# Designing a nanobody against a ribonuclease P protein

How can a binder grip a surface that is rich in positive charge, yet also exposes aromatic rings and strand backbone? Charges and backbone groups need partners to replace the water they lose, while nonpolar patches need a close fit. That was the problem posed by the protein component of ribonuclease P from Clostridia, and the binder was a 126-residue nanobody. All structures and binding outcomes below came from computation, and none was measured.

Target sequence: MKINVKKYRIRKNTEFRTVYRRGKSFSNLLLVLYIYKNGKELNRCGISVSKKVGNSVIRGRVKRLISESYRLNNEILKTGYDLVFIARNPSNSKNYKEIESALTKLLKKAGLINNEKNTYTGYKML

Starting nanobody: QVQLVESGGGLVQAGGSLRLSCAASGRTYELLQMGWFRQAQGKEREFVATILPLIDFTYYTNSVKGRFTISRDDATNTVYLQMNSLKPEDTAIYYCAAASSDLGGYLYEPSYYNYWGQGTQVTVSS

Structure prediction before any mutation:
């Protein structure tokens, strides 16, 4: 069975710009997060890695680390948000654990962790 | 700390142009957002334009859209506001503002920005 992930992604430039324009931003040393209430019963995720972060290989790696971090942590999030993650330059040298830590701390700062879902799993807030 | 110094204000005839500059110094590597606000006599400080240089995103208040252009020179940590087709209602003190990585908020809100310049007067005569 093939899961259609397209409805959980932001890929159009106009959708990114709406989130930047109308959303609330949060940041730490590695990442910036924009959130925008989308009026739906699901979350959508976009990822932006600028050319300033590195060459195409480095950018691809950073994007995959952010994408995987989000995928493994999205189940504990409140729903109804468009989320855009933007990689900052220091992300170019970080491993999965460092990216996941930065991402989950940012989700907590943004108030998106659903504490009721998280109470029984022992999920560690980084 | 970050210091912001504005320049380029002055007196100009309606329909004319001015270019404002904002030089940032100090711990500028923490800055995620720079922008311009203005305050007319007897009014509250209002948003004019902002730039998110990491992704080359700009946003303008409606009354200046198409007439004003915000830009940034990363090498000199300077943000510019090119103001064309000036109108008497553009008369105000123009403030440069910047936001660091530790803030959350909306890009058009003054409370999102934690560094402010002293302002430069722009006067547009009819």

Residues are numbered sequentially along each chain, without an antibody numbering scheme. In the starting model, the binder's CDR2 loop lay against target Arg17, Tyr20 and Arg21 on a helix, and Tyr34 and Ile86 on strands. CDR3 followed the target from Gly23 to Ser27, CDR1 reached target Arg88, and framework Asp74 paired with target Lys52. Each variant was made from the running best and compared with it.

## Leucine 52 to phenylalanine, phenylalanine 57 to leucine, serine 100 to tyrosine

This variant ranked lower than the starting design and was set aside. In CDR2, Phe52 met target Tyr34 as leucine had, while Leu57 kept target Arg17 and Tyr20 but no longer reached Arg21. In CDR3, Ser100 had grazed target Ser27, and tyrosine found no stable partner. Binder Asp102 gained a backbone hydrogen bond with target Lys109. Reduced coverage of the helix may have mattered, but no replacement was tested alone.

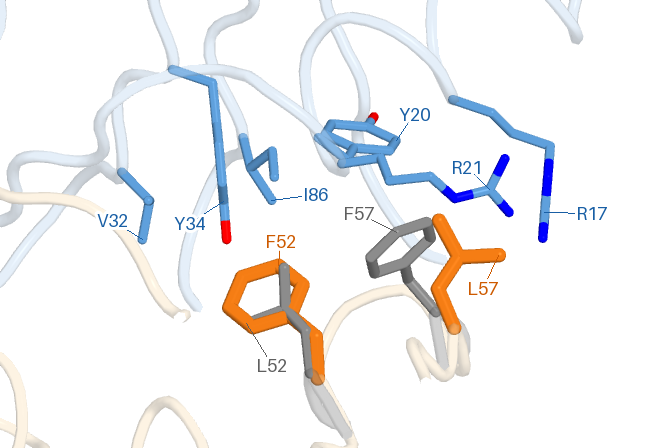
Phenylalanine 57 to leucine and leucine 52 to phenylalanine near target Arg17, Tyr20, Arg21 and Tyr34, with old side chains gray, new ones orange and target residues blue. In every panel, a dashed line is a polar contact in that particular model; a bond that most other predictions lack is treated as absent in the text.

## Leucine 32 to tyrosine, phenylalanine 57 to glycine, tyrosine 106 to isoleucine

Together these replacements were predicted to be severely damaging, and no reliable pose emerged. Leu32 in CDR1 had rested against target Ser27, Val32 and Arg88, Phe57 against the helix, and Tyr106 in CDR3 against target Gly23 and Lys24. Glycine removed an entire contacting side chain, a plausible cost, though three parts of the interface changed at once.

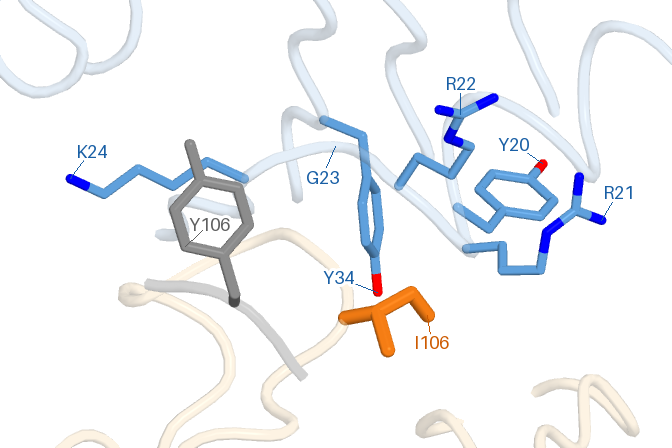
Tyrosine 106 to isoleucine, overlaid on the earlier pose near target Gly23 and Lys24.

## Threonine 58 to proline, glycine 104 to arginine, tyrosine 108 to aspartate

The calculation strongly disfavored this variant and could not place it with confidence. The original residues had made only glancing contacts: Thr58 with target Arg17, Gly104 with target Lys24 to Phe26, and Tyr108 with target Arg21. Proline restricts a backbone, and arginine adds bulk and positive charge beside a basic surface. Either could have hurt, as could the loss of the ring.

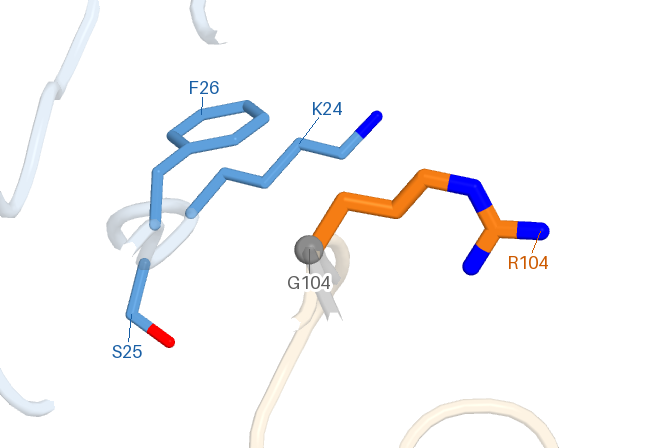
Glycine 104 to arginine, overlaid on the earlier pose beside target Lys24, Ser25 and Phe26.

## Tyrosine 112 to phenylalanine

This CDR3 replacement was predicted to be tolerated, with about the same rank, and the starting design remained the running best. Removing the hydroxyl removed a hydrogen bond to target Ser25, while binder Pro53 gained a backbone hydrogen bond with target Lys52. The lost bond was apparently dispensable or offset.

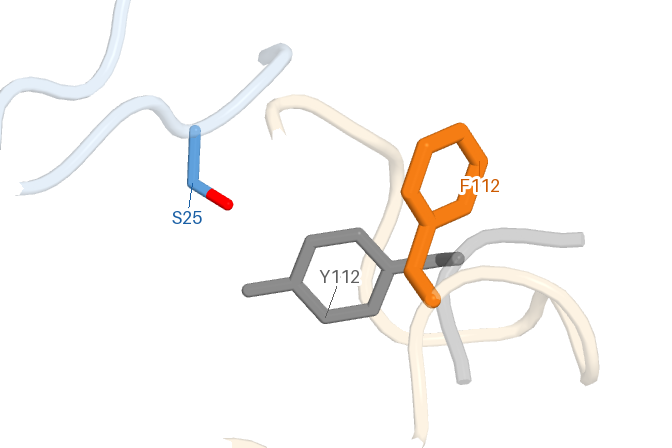
Tyrosine 112 to phenylalanine beside target Ser25.

## Aspartate 102 to serine

This variant ranked higher and became the running best. Asp102 in CDR3 had only brushed target Ser27 and Lys109. Serine settled against target Ser25, hydrogen bonded to its side chain and backbone, and paired backbone to backbone with target Ser27. Binder Ser101 lost its bond to Ser27, but Gly104 gained a backbone bond with target Ser25, and Thr58 one with target Arg17.

A small, neutral side chain probably let the loop approach the strand more closely. Even on a basic target, an acid without a firm partner can be worth less than a well-placed hydroxyl.

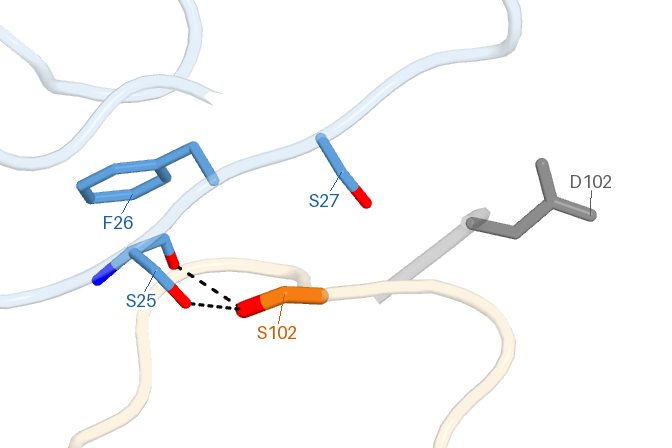
Aspartate 102 to serine along target Ser25, Phe26 and Ser27, with the old binder overlaid on the new pose.

## Tyrosine 108 to arginine

The replacement was predicted to be damaging and was not kept. Tyr108 in CDR3 had lightly touched target Arg21. Arginine made no lasting contact, and binder Thr58 lost its bond to target Arg17. Repulsion from the arginine-rich helix was a reasonable explanation, as was loss of the ring's support for the loop.

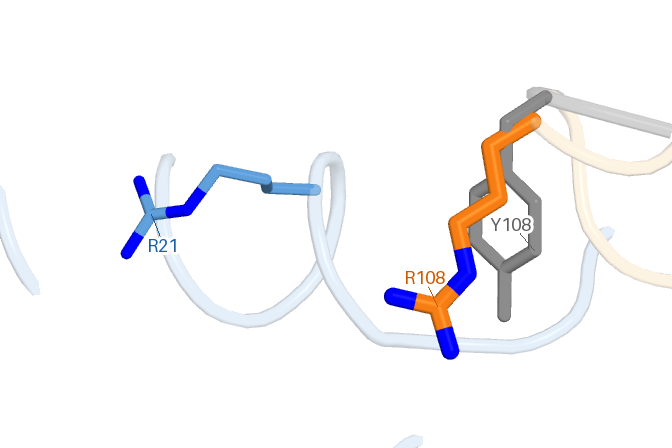
Tyrosine 108 to arginine near target Arg21.

## Glycine 104 to lysine

This variant ranked far lower and yielded no trustworthy pose. Gly104 had shared a backbone hydrogen bond with target Ser25. Lysine could in principle make the same bond, so the likelier problems were bulk, positive charge or a backbone shape that only glycine adopts easily. The same reasoning fitted the earlier variant with arginine here.

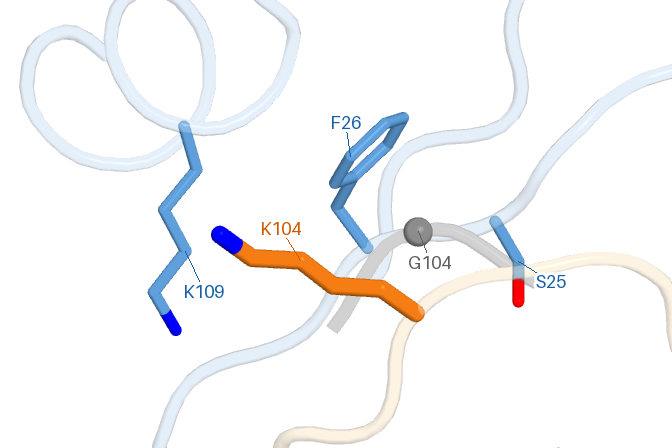
Glycine 104 to lysine, overlaid on the earlier pose near target Ser25, Phe26 and Lys109.

## Phenylalanine 57 to methionine, threonine 58 to valine, glycine 105 to lysine

The combination was strongly disfavored, leaving the pose uncertain. Phe57 had covered target Arg17, Tyr20 and Arg21, Thr58 had made a backbone bond with target Arg17, and Gly105 had paired with the backbone of target Ser25. Lysine at 105 may have met the same difficulty as at 104, but its effect could not be separated from the CDR2 changes.

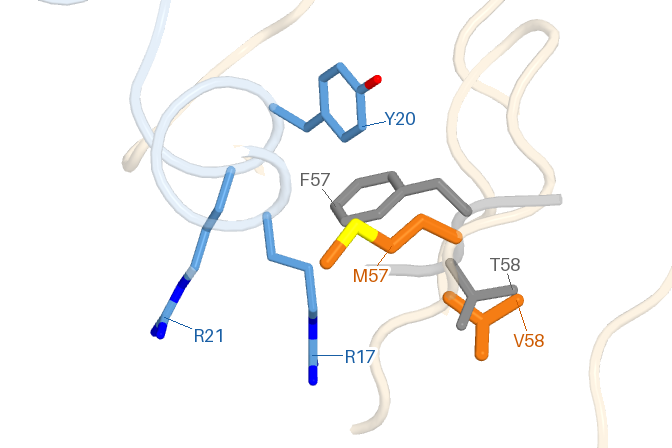
Phenylalanine 57 to methionine and threonine 58 to valine near target Arg17, Tyr20 and Arg21.

## Isoleucine 55 to valine

This CDR2 replacement was predicted to be advantageous and was carried forward. Valine, one carbon smaller, kept isoleucine's contacts with target Tyr20 and Ile86, and binder Leu52 now reached Tyr20 too. Hydrogen bonds were lost from binder Leu54 to target Ser50, and from binder Ser102 and Gly104 to target Ser25. A snugger nonpolar fit may have outweighed them, though the contacts did not clearly explain the gain.

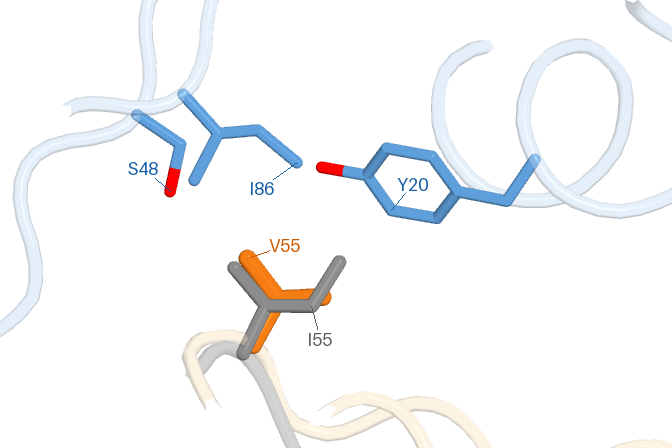
Isoleucine 55 to valine among target Tyr20, Ser48 and Ile86.

## Tyrosine 59 to aspartate

The calculation favored this variant, which became the running best. Tyr59 in CDR2 had leaned on target Arg21, whereas aspartate formed a salt bridge with target Arg17. Charge pairing probably suited this helix better than ring contact.

The pose also shifted. Binder Leu31 met target Arg88, Gln33 hydrogen bonded to target Tyr34, and Leu107 paired with the backbone of target Arg21. Meanwhile, binder Leu52 left Tyr34, and Ser102 and Gly105 lost backbone bonds to the target strand. The salt bridge was thus one part of a wider rearrangement.

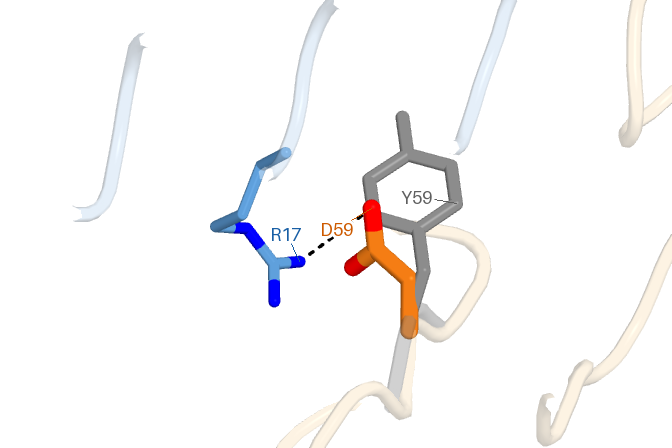
Tyrosine 59 to aspartate beside target Arg17, with the old binder overlaid on the new pose.

## Glutamate 30 to aspartate, glutamine 33 to aspartate, leucine 103 to aspartate

This variant ranked higher, and all three replacements were kept. In CDR1, position 30 traded a salt bridge with target Arg88 for a backbone hydrogen bond to it, and position 33 lost its bond to target Tyr34. In CDR3, Leu103 had skimmed target Lys24, while Asp103 formed a salt bridge with target Lys109.

The pose moved again. Binder Asp59 switched its salt bridge from target Arg17 to Arg21, binder Leu107 left Arg21, and framework Arg72 came near the like charge of target Lys52. Added negative charge plausibly helped, but no single aspartate could be credited.

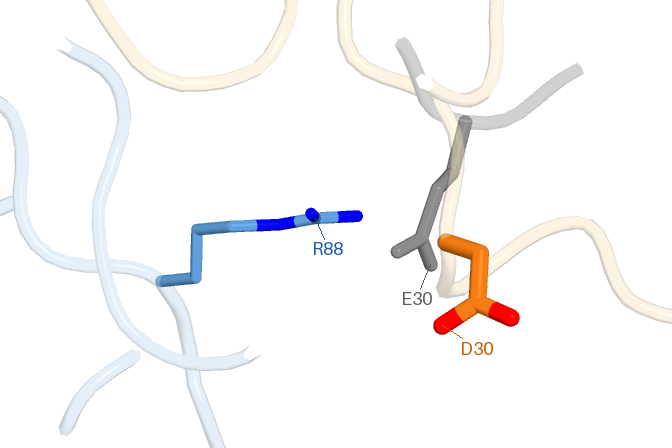
Glutamate 30 to aspartate beside target Arg88.

## Serine 100 to alanine

The replacement was predicted to be neutral and was not adopted. Ser100 had been at the fringe of target Arg88. Alanine made a backbone hydrogen bond with that residue, and binder Leu31 reached target Lys52. The serine hydroxyl seemed to contribute little.

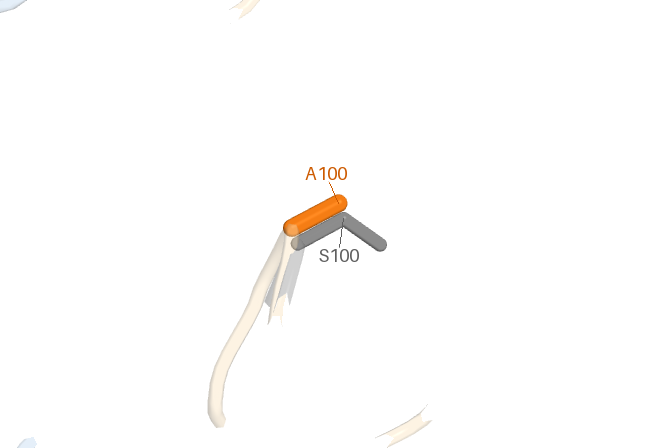
Serine 100 to alanine, with no target residue close enough to be drawn.

## Valine 55 to threonine, aspartate 59 to tyrosine, leucine 107 to isoleucine

These replacements were disfavored together, so the running best stood. Thr55 still touched target Tyr20 and Ile86, Ile107 still touched target Tyr34, and binder Leu54 gained contact with target Arg88. Tyr59 lay against target Arg21 but could not keep the salt bridge, the most evident chemical loss.

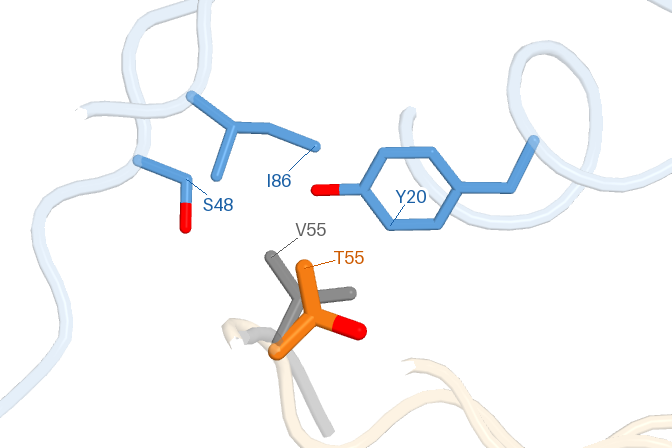
Valine 55 to threonine near target Tyr20, Ser48 and Ile86.

## Valine 55 to threonine

Alone, this replacement was predicted to be tolerated, leaving the running best unchanged. Threonine has nearly the shape of valine and held the same contacts with target Tyr20 and Ile86. Binder Leu54 gained target Arg88 and Ser102 regained a bond to target Ser25, while Tyr112 lost touch with Ser25. Size appeared to matter more here than a strictly nonpolar surface.

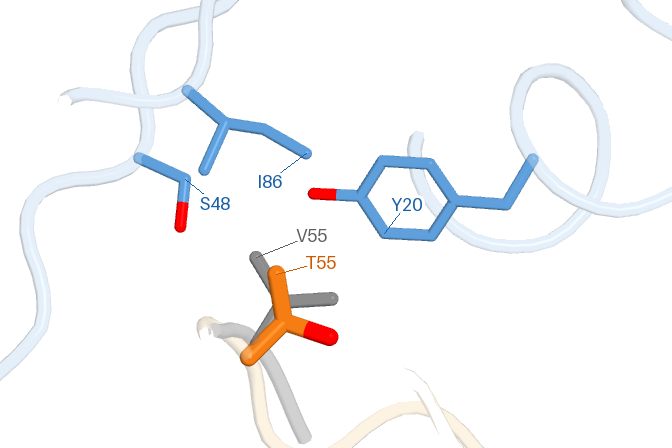
Valine 55 to threonine on its own, among target Tyr20, Ser48 and Ile86.

## Leucine 54 to phenylalanine, serine 100 to glycine, leucine 107 to aspartate

This variant ranked far lower, with no dependable pose. Leu54 had sat against target Ile86, Leu107 against target Tyr34, and Ser100 just within reach of target Arg88. A larger ring could have crowded the strand, glycine could have loosened CDR3, and aspartate put a charge at a nonpolar contact. These possibilities remained unresolved.

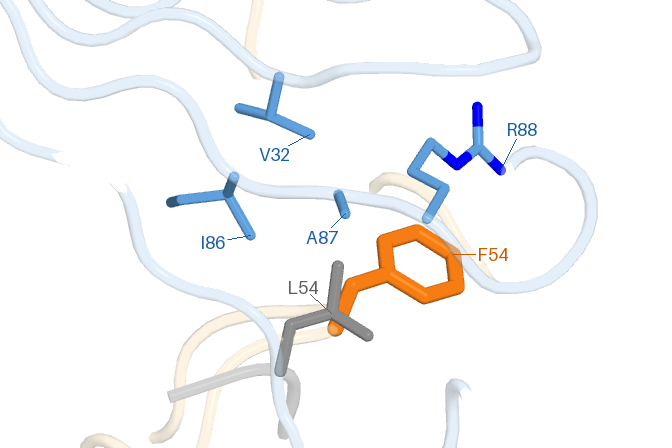
Leucine 54 to phenylalanine near target Val32, Ile86, Ala87 and Arg88.

## Leucine 107 to isoleucine

The variant ranked about level with the running best and was not kept. Both isomers contacted target Tyr34. Binder CDR1 gained contacts with target Leu29, Lys52 and Asn89, while binder Leu52 left target Tyr20, Asp59 lay less closely against target Arg21, and Arg72 moved away from Lys52. Since Thr55 and Ile107 were each tolerated alone, Tyr59 was the likeliest cause of their earlier joint decline.

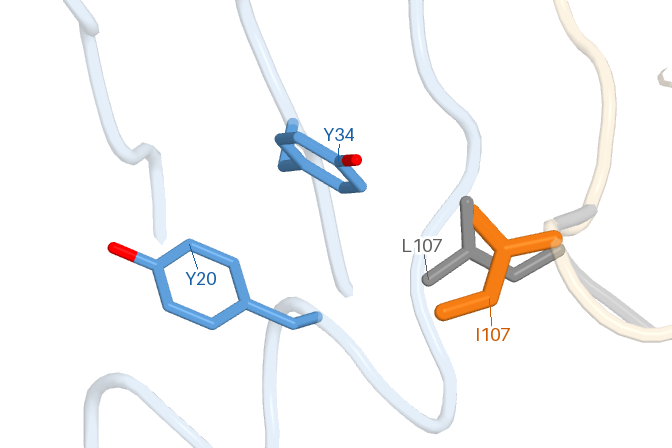
Leucine 107 to isoleucine near target Tyr20 and Tyr34.

## Tyrosine 106 to asparagine

The calculation was indifferent to this replacement, and the running best stayed. Tyr106 had spread across target Arg22, Gly23 and Lys24, whereas asparagine held no steady contact. Binder Asp103 lost its salt bridge with target Lys109, and Tyr112 its contact with target Ser25, although Ser102 gained a bond to Ser25. The contacts did not explain why these losses cost so little.

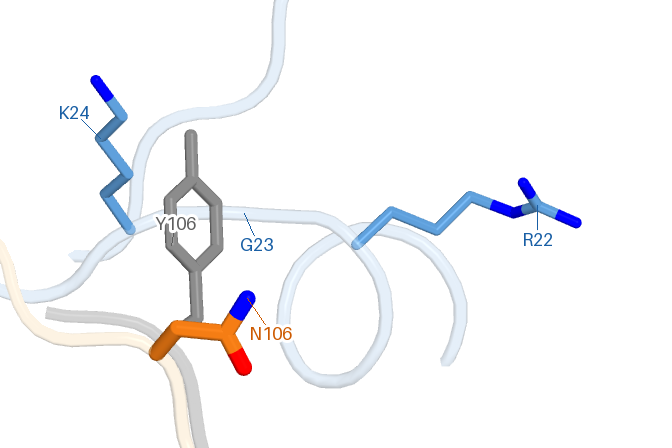
Tyrosine 106 to asparagine beside target Arg22, Gly23 and Lys24.

## Tyrosine 106 to arginine

Arginine was predicted to be tolerated, with no clear gain, and was not adopted. In place of the ring's broad contact, it hydrogen bonded to the backbone of target Arg22 and lay along Lys24 despite their like charges. Binder Ser102 again gained a bond to target Ser25. Accepting such different side chains suggested a permissive, probably solvent-exposed position.

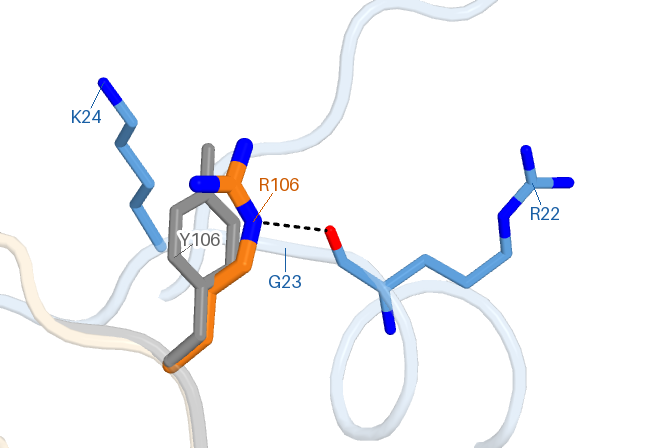
Tyrosine 106 to arginine beside target Arg22, Gly23 and Lys24.

## The final design and what the predictions favored

The overall best carried Asp30, Asp33, Val55, Asp59, Ser102 and Asp103. It ranked far higher than the start, and its interface was predicted with confidence.

Final nanobody: QVQLVESGGGLVQAGGSLRLSCAASGRTYDLLDMGWFRQAQGKEREFVATILPLVDFTDYTNSVKGRFTISRDDATNTVYLQMNSLKPEDTAIYYCAAASSSDGGYLYEPSYYNYWGQGTQVTVSS

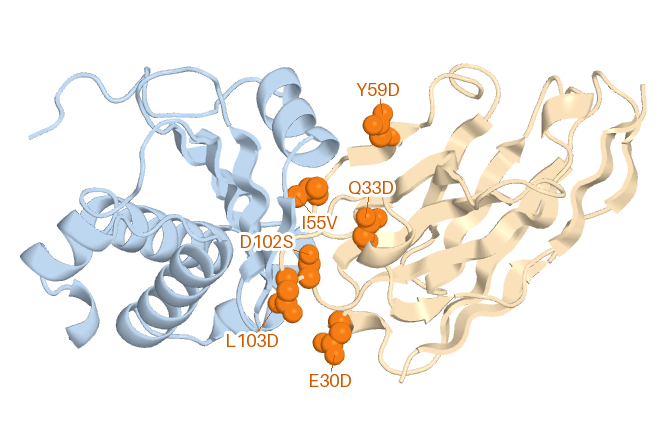
The final complex, with the target pale blue, the binder pale orange and side chains that differ from the start as orange spheres.

The predictions favored a nonpolar center, with binder Leu52, Leu54, Val55 and Leu107 covering target Tyr20, Tyr34 and Ile86. Position 55 suited a small branched side chain, and 107 accepted leucine or isoleucine. Binder Phe57 lay across the helix, and every variant replacing it ranked lower, though always alongside other changes.

Along target Ser25 and Ser27, the models favored small residues that allowed backbone pairing: serine at binder position 102 and glycine at 104 and probably 105. Around these regions they favored acids facing basic partners. Binder Asp59 had the best support, pairing with target Arg17 or Arg21, while Asp103 met target Lys109 and the unchanged Asp74 met target Lys52.

Binder positions 106 and 112 allowed some latitude, and 100 accepted alanine. The clearest things to avoid, by these predictions, were a long basic side chain at 104, arginine at 108, and an acid at 102, where a small hydroxyl fitted the strand better.